One nanobody and a helix tryptophan: mutations against an integron-associated effector-binding protein

A tryptophan on a target helix is the landmark of this site, with a flexible-looking cast of loop residues around it. The target is a bacterial integron-associated effector binding protein domain-containing protein, and the sequence shown may be only one domain of it. The binder is a nanobody.

Target: MKLYVNEIVRTNNFEDDDIMNKILGMWDTFYKNNDDYKGKVYAIYHDYESDYKGDYSLALCTEDISADKFFEVDFANSIEYKCSGKDEIANVWKRIWEDEEENKIQRKYDIDCEEYKEDGSVVIHLF

Starting binder: EVQLVESGGGLVQAGGSLRLSCVASGITLNLFRMAWYRQPPGNERDWVATILFDWTKYADSVKGRFTVSRDNAKNTLYLQMNSLEPEDTATYYCWDGPSQIWGQGTLVTVSS

Predicted starting complex, target first:
Amino acid sequence: MKLYVNEIVRTNNFEDDDIMNKILGMWDTFYKNNDDYKGKVYAIYHDYESDYKGDYSLALCTEDISADKFFEVDFANSIEYKCSGKDEIANVWKRIWEDEEENKIQRKYDIDCEEYKEDGSVVIHLF
Amino acid sequence: EVQLVESGGGLVQAGGSLRLSCVASGITLNLFRMAWYRQPPGNERDWVATILFDWTKYADSVKGRFTVSRDNAKNTLYLQMNSLEPEDTATYYCWDGPSQIWGQGTLVTVSS
Repeated sequence: MKLYVNEIVRTNNFEDDDIMNKILGMWDTFYKNNDDYKGKVYAIYHDYESDYKGDYSLALCTEDISADKFFEVDFANSIEYKCSGKDEIANVWKRIWEDEEENKIQRKYDIDCEEYKEDGSVVIHLF
Repeated sequence: EVQLVESGGGLVQAGGSLRLSCVASGITLNLFRMAWYRQPPGNERDWVATILFDWTKYADSVKGRFTVSRDNAKNTLYLQMNSLEPEDTATYYCWDGPSQIWGQGTLVTVSS
């Protein structure tokens, strides 16, 4: 499936003191430019410097708002972690990192995706 | 009102140790991501150490000498600094990720 890049930031979970402004600003800019958009949104982690402690890019993507840059994604090949809502995303990433450190999963650090569903749930896909 | 208050700075000789504290006050913060930064005299603020959930990361210049930890019951972040060098002289700042709040800093001076 093709996911068009509508906004993008570069940050680091451990070192960037501006991370919340970058992420919230990315979402604010997206909806300011697309105030009538009601469809699904996908947040794609990519261009990892290393593992989860390194720098990465985060792109806000859609199926419907065409742009020059896009990702080709096959969700059938993903490991899924389900969040009942946005408030759980951080705790689910904590579990993913625990599973990785305990060798329960192996991550490629190519791309990973947060799928924001219309019912308010979120699915984290590891590829 | 939410505040972060650093303490424990002072004058110490090279090779010595200090323990910095950062106490959060006001509304209970979500302390899942906190960090230490430092600003050497006349220089930019540099990242020192982060604690995020149960994981830590350190700047290369302090790795093996500094340890970040926290006590959630006391709403307190710690920085244990060992084997201090004159290059560690700086004002040390505590930072809370969820609130984006900075402390006012505590000065550490390492004499040779």

Residues are numbered sequentially along each chain, not by an antibody scheme. The landmark is target Trp97. In the starting model, binder Leu52, Phe53 and Trp55, all in CDR2, pack on it. Nearby, binder Lys57 forms a salt bridge with target Glu15, and binder Arg33 in CDR1 hydrogen-bonds to the backbone of the target's 13–16 loop.

Structures and outcomes alike are computed, not measured: each mutation's effect comes from comparing how favorably a structure prediction model rates the interfaces. Whether any of these designs really binds is unknown. Each trial starts from the incumbent, the best design so far.

Trial 1

Problem: Rate Pro98→Lys with Gln100→Asn: helps, hurts, or neutral? Both sit in CDR3. Pro98 has no steady target contact, while Gln100 packs on target Met20.

Solution: Helps, by a large predicted margin, and both mutations are carried forward. Lys98 still finds no steady partner, and Asn100 only grazes target Asp17 and Asn21. The contacts don't explain the gain, and the pair can't be separated.

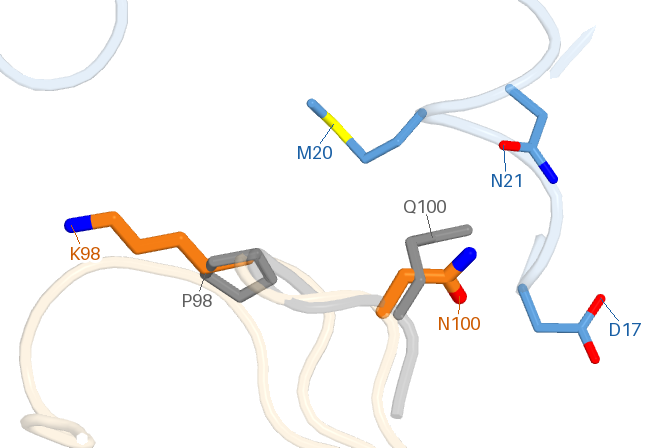
Pro98→Lys and Gln100→Asn with target Asp17, Met20 and Asn21; the old side chains are gray, the new ones orange and the target's residues blue. In every panel, a dashed line is a polar contact in that particular model; the description keeps to bonds found in a majority of the models.

Trial 2

Problem: Real talk, is Phe53→Leu with Asp54→Ser bad news for binding? In CDR2, Phe53 packs on target Ala90, Lys94 and Trp97. Asp54 lies close to target Glu98, a like charge.

Solution: Yes, predicted binding suffers badly, and the incumbent stays. The model no longer places the binder with confidence, so there are no new contacts to read. Leucine lacks the aromatic ring that faced Trp97, which may contribute. Removing the like charge at 54 is not enough to rescue the pair.

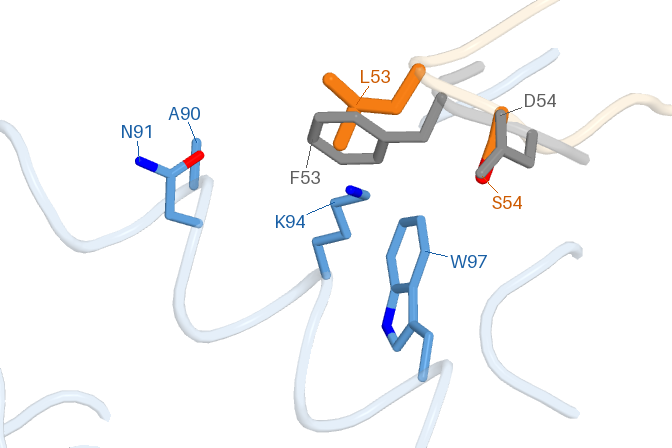
Phe53→Leu and Asp54→Ser near target Ala90, Asn91, Lys94 and Trp97.

Trial 3

Problem: Describe how the Leu52→Phe, Lys57→Ile variant binds the target compared with the incumbent. Leu52 packs on target Asn13, Phe14 and Trp97. Lys57 packs on Phe14 and Lys53, pairs with Glu15 and hydrogen-bonds to the backbone of Lys53.

Solution: It is predicted to bind far more weakly, so neither mutation is kept. No trustworthy arrangement emerges for the new side chains. One likely factor is that isoleucine has no charge to offer Glu15, though the larger ring at 52 could matter too.

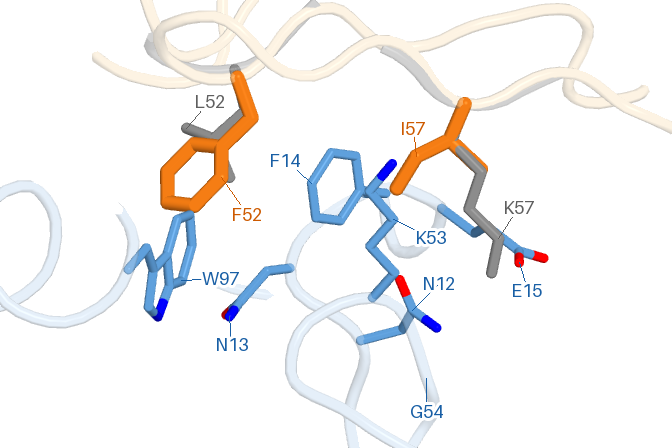
Leu52→Phe and Lys57→Ile laid onto the earlier design's pose, with target Asn12, Asn13, Phe14, Glu15, Lys53, Gly54 and Trp97.

Trial 4

Problem: Good or bad for binding: Asp54→Phe with Trp95→Arg? Asp54 sits in CDR2 close to like-charged target Glu98. Trp95, in CDR3, packs on target Asp17.

Solution: Bad, with a large predicted loss, and the incumbent is unchanged. The binder's placement becomes too uncertain to interpret. Phenylalanine removes the like charge and arginine could in principle attract Asp17, so simple charge counting doesn't explain this result.

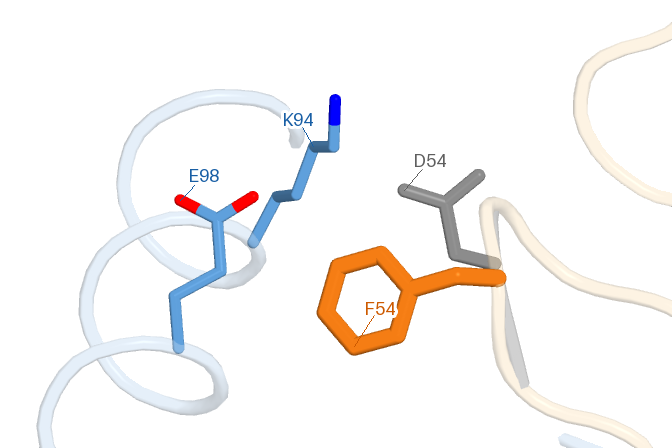
Asp54→Phe laid onto the earlier design's pose, with target Lys94 and Glu98.

Trial 5

Problem: I wonder if you could help me understand the effect of Arg33→Ile with Thr56→Val on how well the binder recognizes the target. The side chain of Arg33, in CDR1, hydrogen-bonds to the backbone of target Asn13. Thr56, in CDR2, uses its own backbone to hydrogen-bond with target Lys53.

Solution: Predicted recognition suffers severely, and both mutations are dropped. The modelled complex loses its definition. Isoleucine's side chain cannot hydrogen-bond, so losing the link to Asn13 is a plausible cause, but the two changes came together.

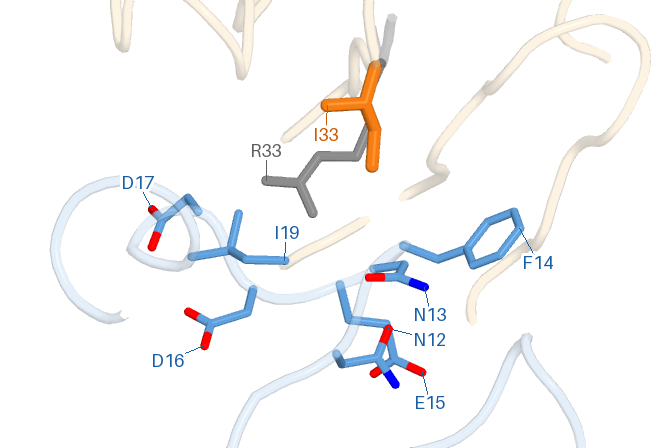
Arg33→Ile laid onto the earlier design's pose, with target Asn12, Asn13, Phe14, Glu15, Asp16, Asp17 and Ile19.

Trial 6

Problem: How would Phe32→Val with Thr50→Tyr change the interaction with the target? Phe32, in CDR1, has no steady target contact. Thr50, in CDR2, packs on target Phe14 and hydrogen-bonds to its backbone.

Solution: It would weaken it greatly, according to the prediction, so the incumbent stands. The model can't settle on where the variant sits. Tyrosine is much bulkier than threonine and may crowd the space beside Phe14, though a contribution from Phe32 can't be excluded.

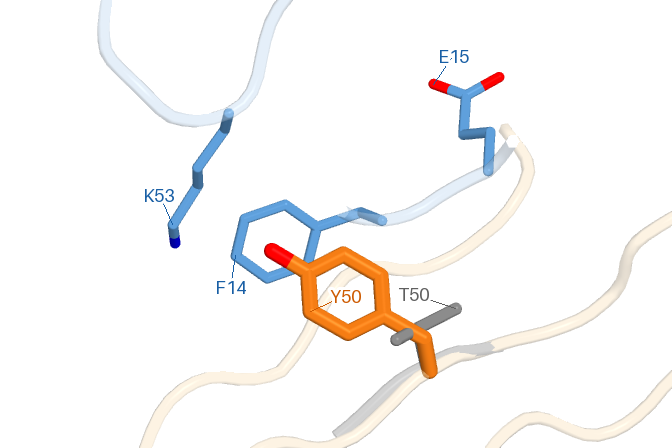
Thr50→Tyr laid onto the earlier design's pose, with target Phe14, Glu15 and Lys53.

Trial 7

Problem: Rate Arg33→Lys with Trp55→Arg: helps, hurts, or neutral? Arg33 hydrogen-bonds to the backbone of target Asn13. Trp55, in CDR2, packs on target Phe14, Tyr52, Lys53, Lys94, Trp97, Glu98 and Glu101, and hydrogen-bonds to Tyr52.

Solution: Hurts, with a large predicted drop, and neither mutation is adopted. No dependable new contacts can be described. Lysine keeps the charge at 33, whereas arginine at 55 replaces a broad nonpolar surface with a charged chain. That second change may be the costlier one, but the trial doesn't isolate it.

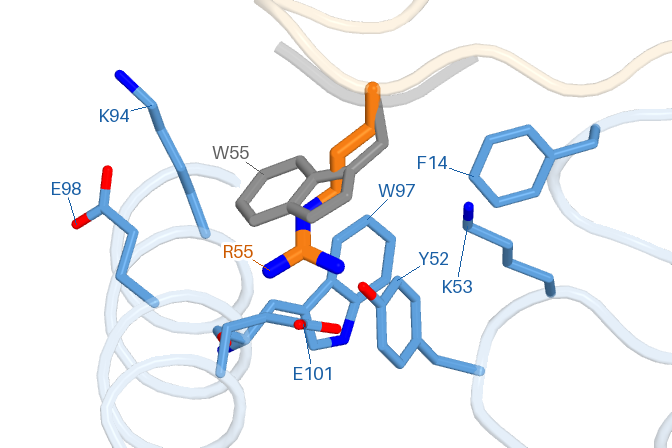
Trp55→Arg laid onto the earlier design's pose, with target Phe14, Tyr52, Lys53, Lys94, Trp97, Glu98 and Glu101.

Trial 8

Problem: Real talk, is Leu31→Asp bad news for binding? Leu31 is in CDR1 and makes no steady contact with the target.

Solution: No, good news: binding is predicted to rise, and Asp31 joins the incumbent. It forms a salt bridge with target Lys94, while binder Trp55 stops packing on that lysine. Opposite charges attract, so the new pairing is the likely reason, and here a single mutation carries the effect.

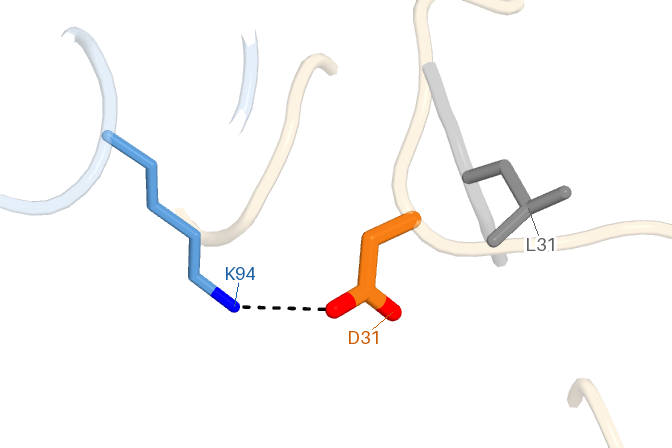
Leu31→Asp with target Lys94.

Trial 9

Problem: Describe how the Leu52→Arg variant binds the target compared with the incumbent. Leu52 packs on target Phe14 and Trp97.

Solution: It is predicted to bind much more weakly, and leucine stays. The variant's pose can't be relied on, so its contacts remain unknown. Placing a charged side chain between two aromatic residues' surfaces and the binder probably costs more than it returns. With only one mutation made, the loss belongs to position 52.

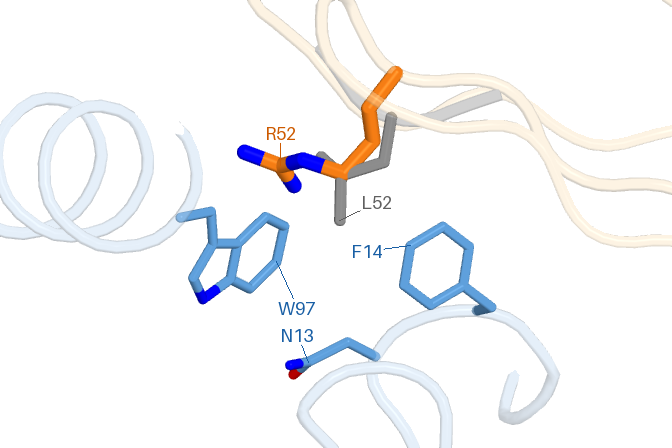
Leu52→Arg laid onto the earlier design's pose, with target Asn13, Phe14 and Trp97.

Trial 10

Problem: Good or bad for binding: Thr28→Ile? Thr28 is in CDR1 and has no steady contact with the target.

Solution: Bad, by a plain predicted margin, so threonine is retained. Ile28 makes no steady contact either, and binder Trp55 even regains packing on target Lys94. Nothing at the interface accounts for the loss.

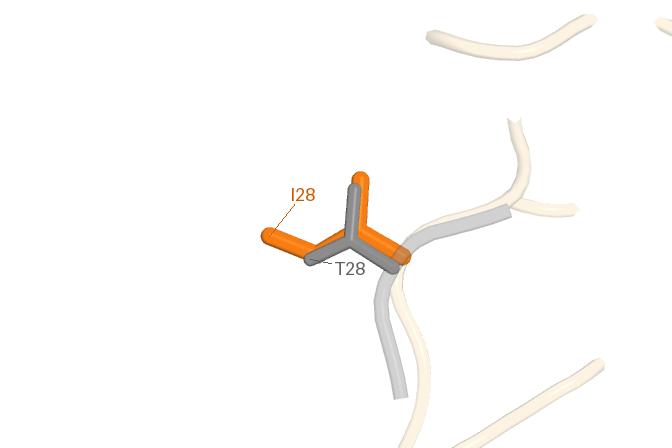
Thr28→Ile, with no target residue close enough to be drawn.

Trial 11

Problem: I wonder if you could help me understand the effect of Asn30→Asp with Trp55→Met on how well the binder recognizes the target. Asn30, in CDR1, has no steady target contact. Trp55 packs on target Phe14, Tyr52, Lys53, Trp97, Glu98 and Glu101, and hydrogen-bonds to Tyr52.

Solution: Predicted recognition improves by a large margin, and both mutations enter the incumbent. Asp30 still touches nothing steadily. Met55 packs on Phe14, Tyr52, Trp97 and Glu98, giving up the other contacts and the hydrogen bond. Methionine is nonpolar, which suits the aromatic neighbors, but fewer contacts don't explain a gain, and the pair isn't separated.

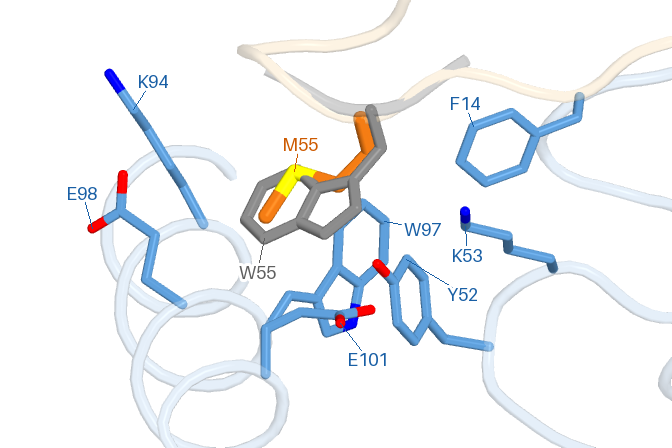
Trp55→Met with target Phe14, Tyr52, Lys53, Lys94, Trp97, Glu98 and Glu101.

Trial 12

Problem: How would Thr56→Arg change the interaction with the target? Thr56 hydrogen-bonds to target Lys53 through its own backbone.

Solution: It likely wouldn't change it: the prediction is about level, and the incumbent keeps threonine. Arg56 preserves the backbone hydrogen bond, while binder Tyr37 loses one to the backbone of target Asp17. Because the contact at 56 comes from the backbone, the side chain probably matters less here.

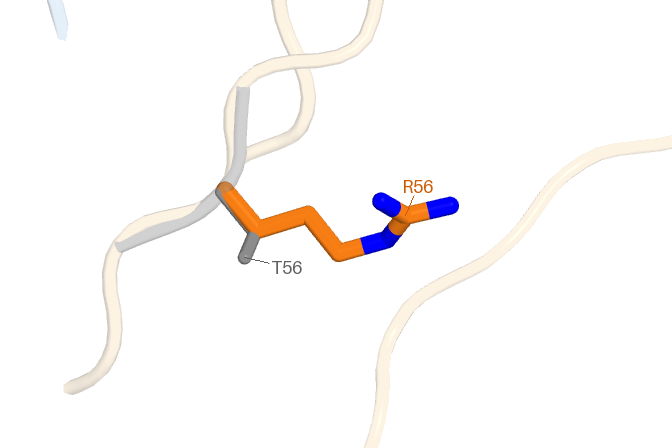
Thr56→Arg, with no target residue close enough to be drawn.

Trial 13

Problem: Rate Phe53→Tyr with Gly97→Asn: helps, hurts, or neutral? Phe53 packs on target Ala90, Lys94 and Trp97. Gly97, in CDR3, just brushes target Met20.

Solution: Hurts, by a plain predicted margin, and neither mutation is kept. Tyr53 still packs on Lys94 and Trp97, but trades packing on Ala90 for a hydrogen bond to its backbone. Asn97 grazes Ile19 and Met20. Binder Arg33 no longer packs on Ile19, and Tyr37 loses its hydrogen bond to Asp17. Tyrosine's added polarity may suit this patch less well, but the cause remains shared.

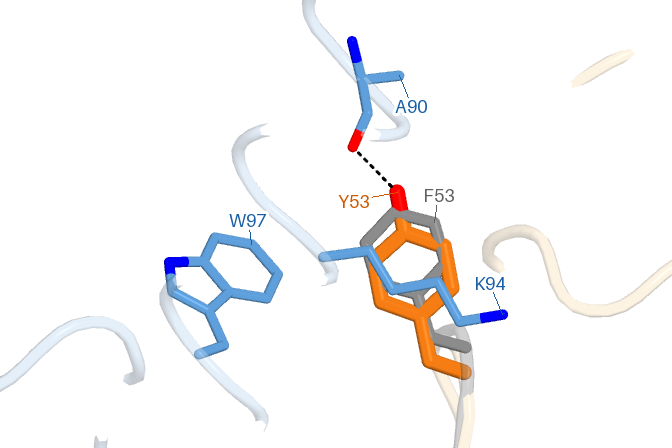
Phe53→Tyr with target Ala90, Lys94 and Trp97.

Trial 14

Problem: Real talk, is Leu52→Ile with Gly97→Asn bad news for binding? Leu52 packs on target Phe14 and Trp97, and Gly97 lightly meets Met20.

Solution: Yes, binding is predicted to suffer heavily, and the incumbent remains. Yet Ile52 packs on Asn13, Phe14 and Trp97, and Asn97 skims Ile19 and Met20. Arg33 and Tyr37 lose the same contacts as in the previous trial, and Asp54 is no longer close to Glu98. Leucine and isoleucine are alike in size and polarity, so the contacts don't explain so large a drop.

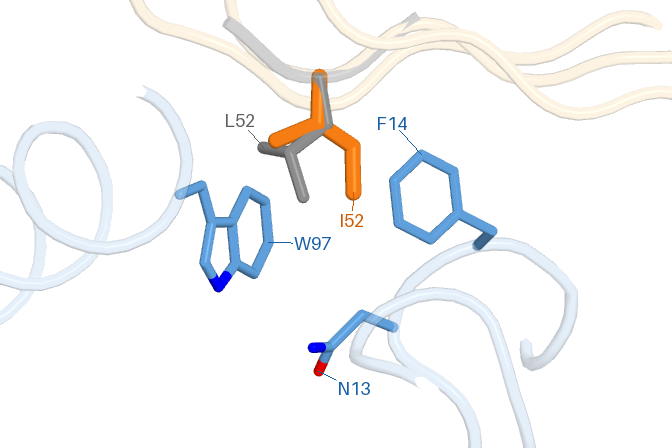
Leu52→Ile with target Asn13, Phe14 and Trp97.

Trial 15

Problem: Describe how the Arg33→Tyr, Lys57→Asp variant binds the target compared with the incumbent. Arg33 packs on target Asn13 and Ile19 and hydrogen-bonds to the backbone of Asn13. Lys57 packs on Phe14 and Lys53, pairs with Glu15 and hydrogen-bonds to the backbone of Lys53.

Solution: It is predicted to bind far more weakly, so both original residues stay. The model offers no clear picture of the altered interface. Aspartate reverses the charge that paired with Glu15, a likely source of repulsion, although the change at 33 may share the blame.

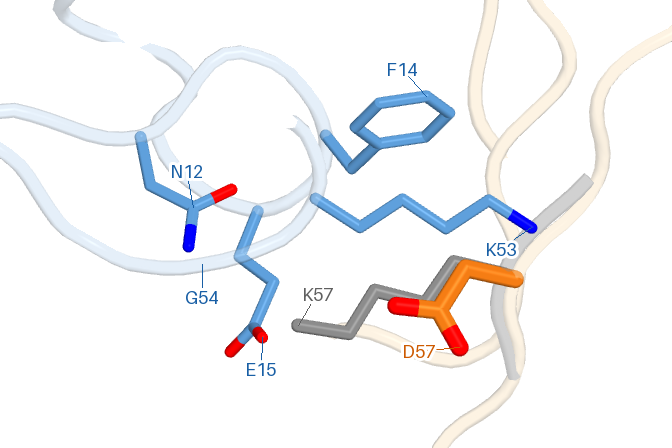
Lys57→Asp laid onto the earlier design's pose, with target Asn12, Phe14, Glu15, Lys53 and Gly54.

Trial 16

Problem: Good or bad for binding: Arg33→Gly with Asn100→Tyr? Arg33 packs on target Asn13 and Ile19 and hydrogen-bonds to Asn13's backbone. Asn100 makes only slight contact with target Asp17 and Asn21.

Solution: Bad, with a large predicted loss, and the incumbent holds. Where the binder would now sit is unclear. Glycine has no side chain to replace arginine's contacts, which probably hurts, but the bulkier Tyr100 could also contribute.

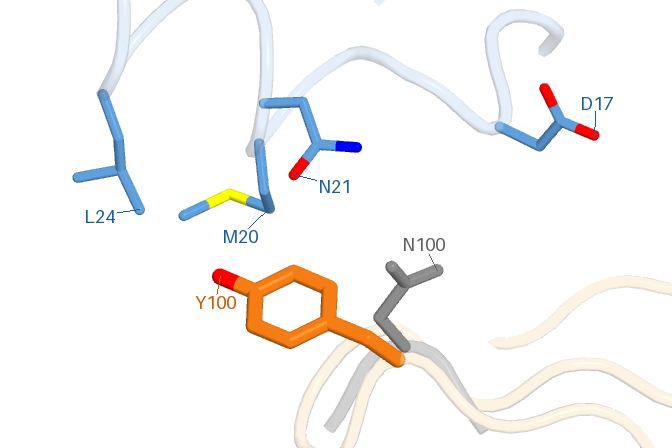
Asn100→Tyr laid onto the earlier design's pose, with target Asp17, Met20, Asn21 and Leu24.

The overall best is therefore the design from trial 11, predicted to be far better than the start. It carries Asn30→Asp, Leu31→Asp, Trp55→Met, Pro98→Lys and Gln100→Asn.

Final binder: EVQLVESGGGLVQAGGSLRLSCVASGITLDDFRMAWYRQPPGNERDWVATILFDMTKYADSVKGRFTVSRDNAKNTLYLQMNSLEPEDTATYYCWDGKSNIWGQGTLVTVSS

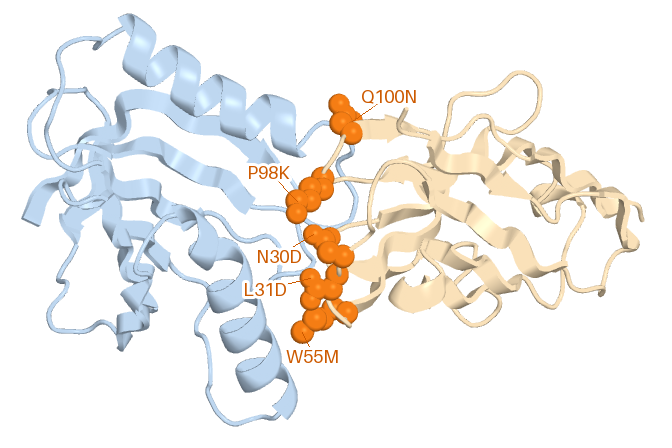
The whole final complex, with the target pale blue, the binder pale orange and the side chains that differ from the start as orange spheres.

What does this target want from a binder? Around target Phe14 and Trp97, the predictions favor nonpolar side chains. Leucine at 52 is the clearest case: arginine alone costs a great deal, and phenylalanine and isoleucine also fare badly in paired trials. Phenylalanine at 53 outdoes leucine and tyrosine, again only in pairs. At 55, methionine appears in the best design, whereas arginine belongs to a losing pair.

Charge matters at the edges. Aspartate at 31 is favored on its own, opposite target Lys94. Lysine at 57 suits target Glu15, and both replacements, one neutral and one acidic, sit in poor variants. Arginine at 33 reaches the backbone of Asn13, and all four substitutes tried there do badly, though always alongside another mutation. Threonine at 50 is worth keeping for its link to Phe14, with the same caution, while position 56 tolerates arginine.

The predictions advise against charge in the nonpolar patch, acid beside Glu15, and changes to Arg33. They also warn that contacts aren't everything: Thr28→Ile hurts without touching the target, and the gains in trials 1 and 11 remain unexplained.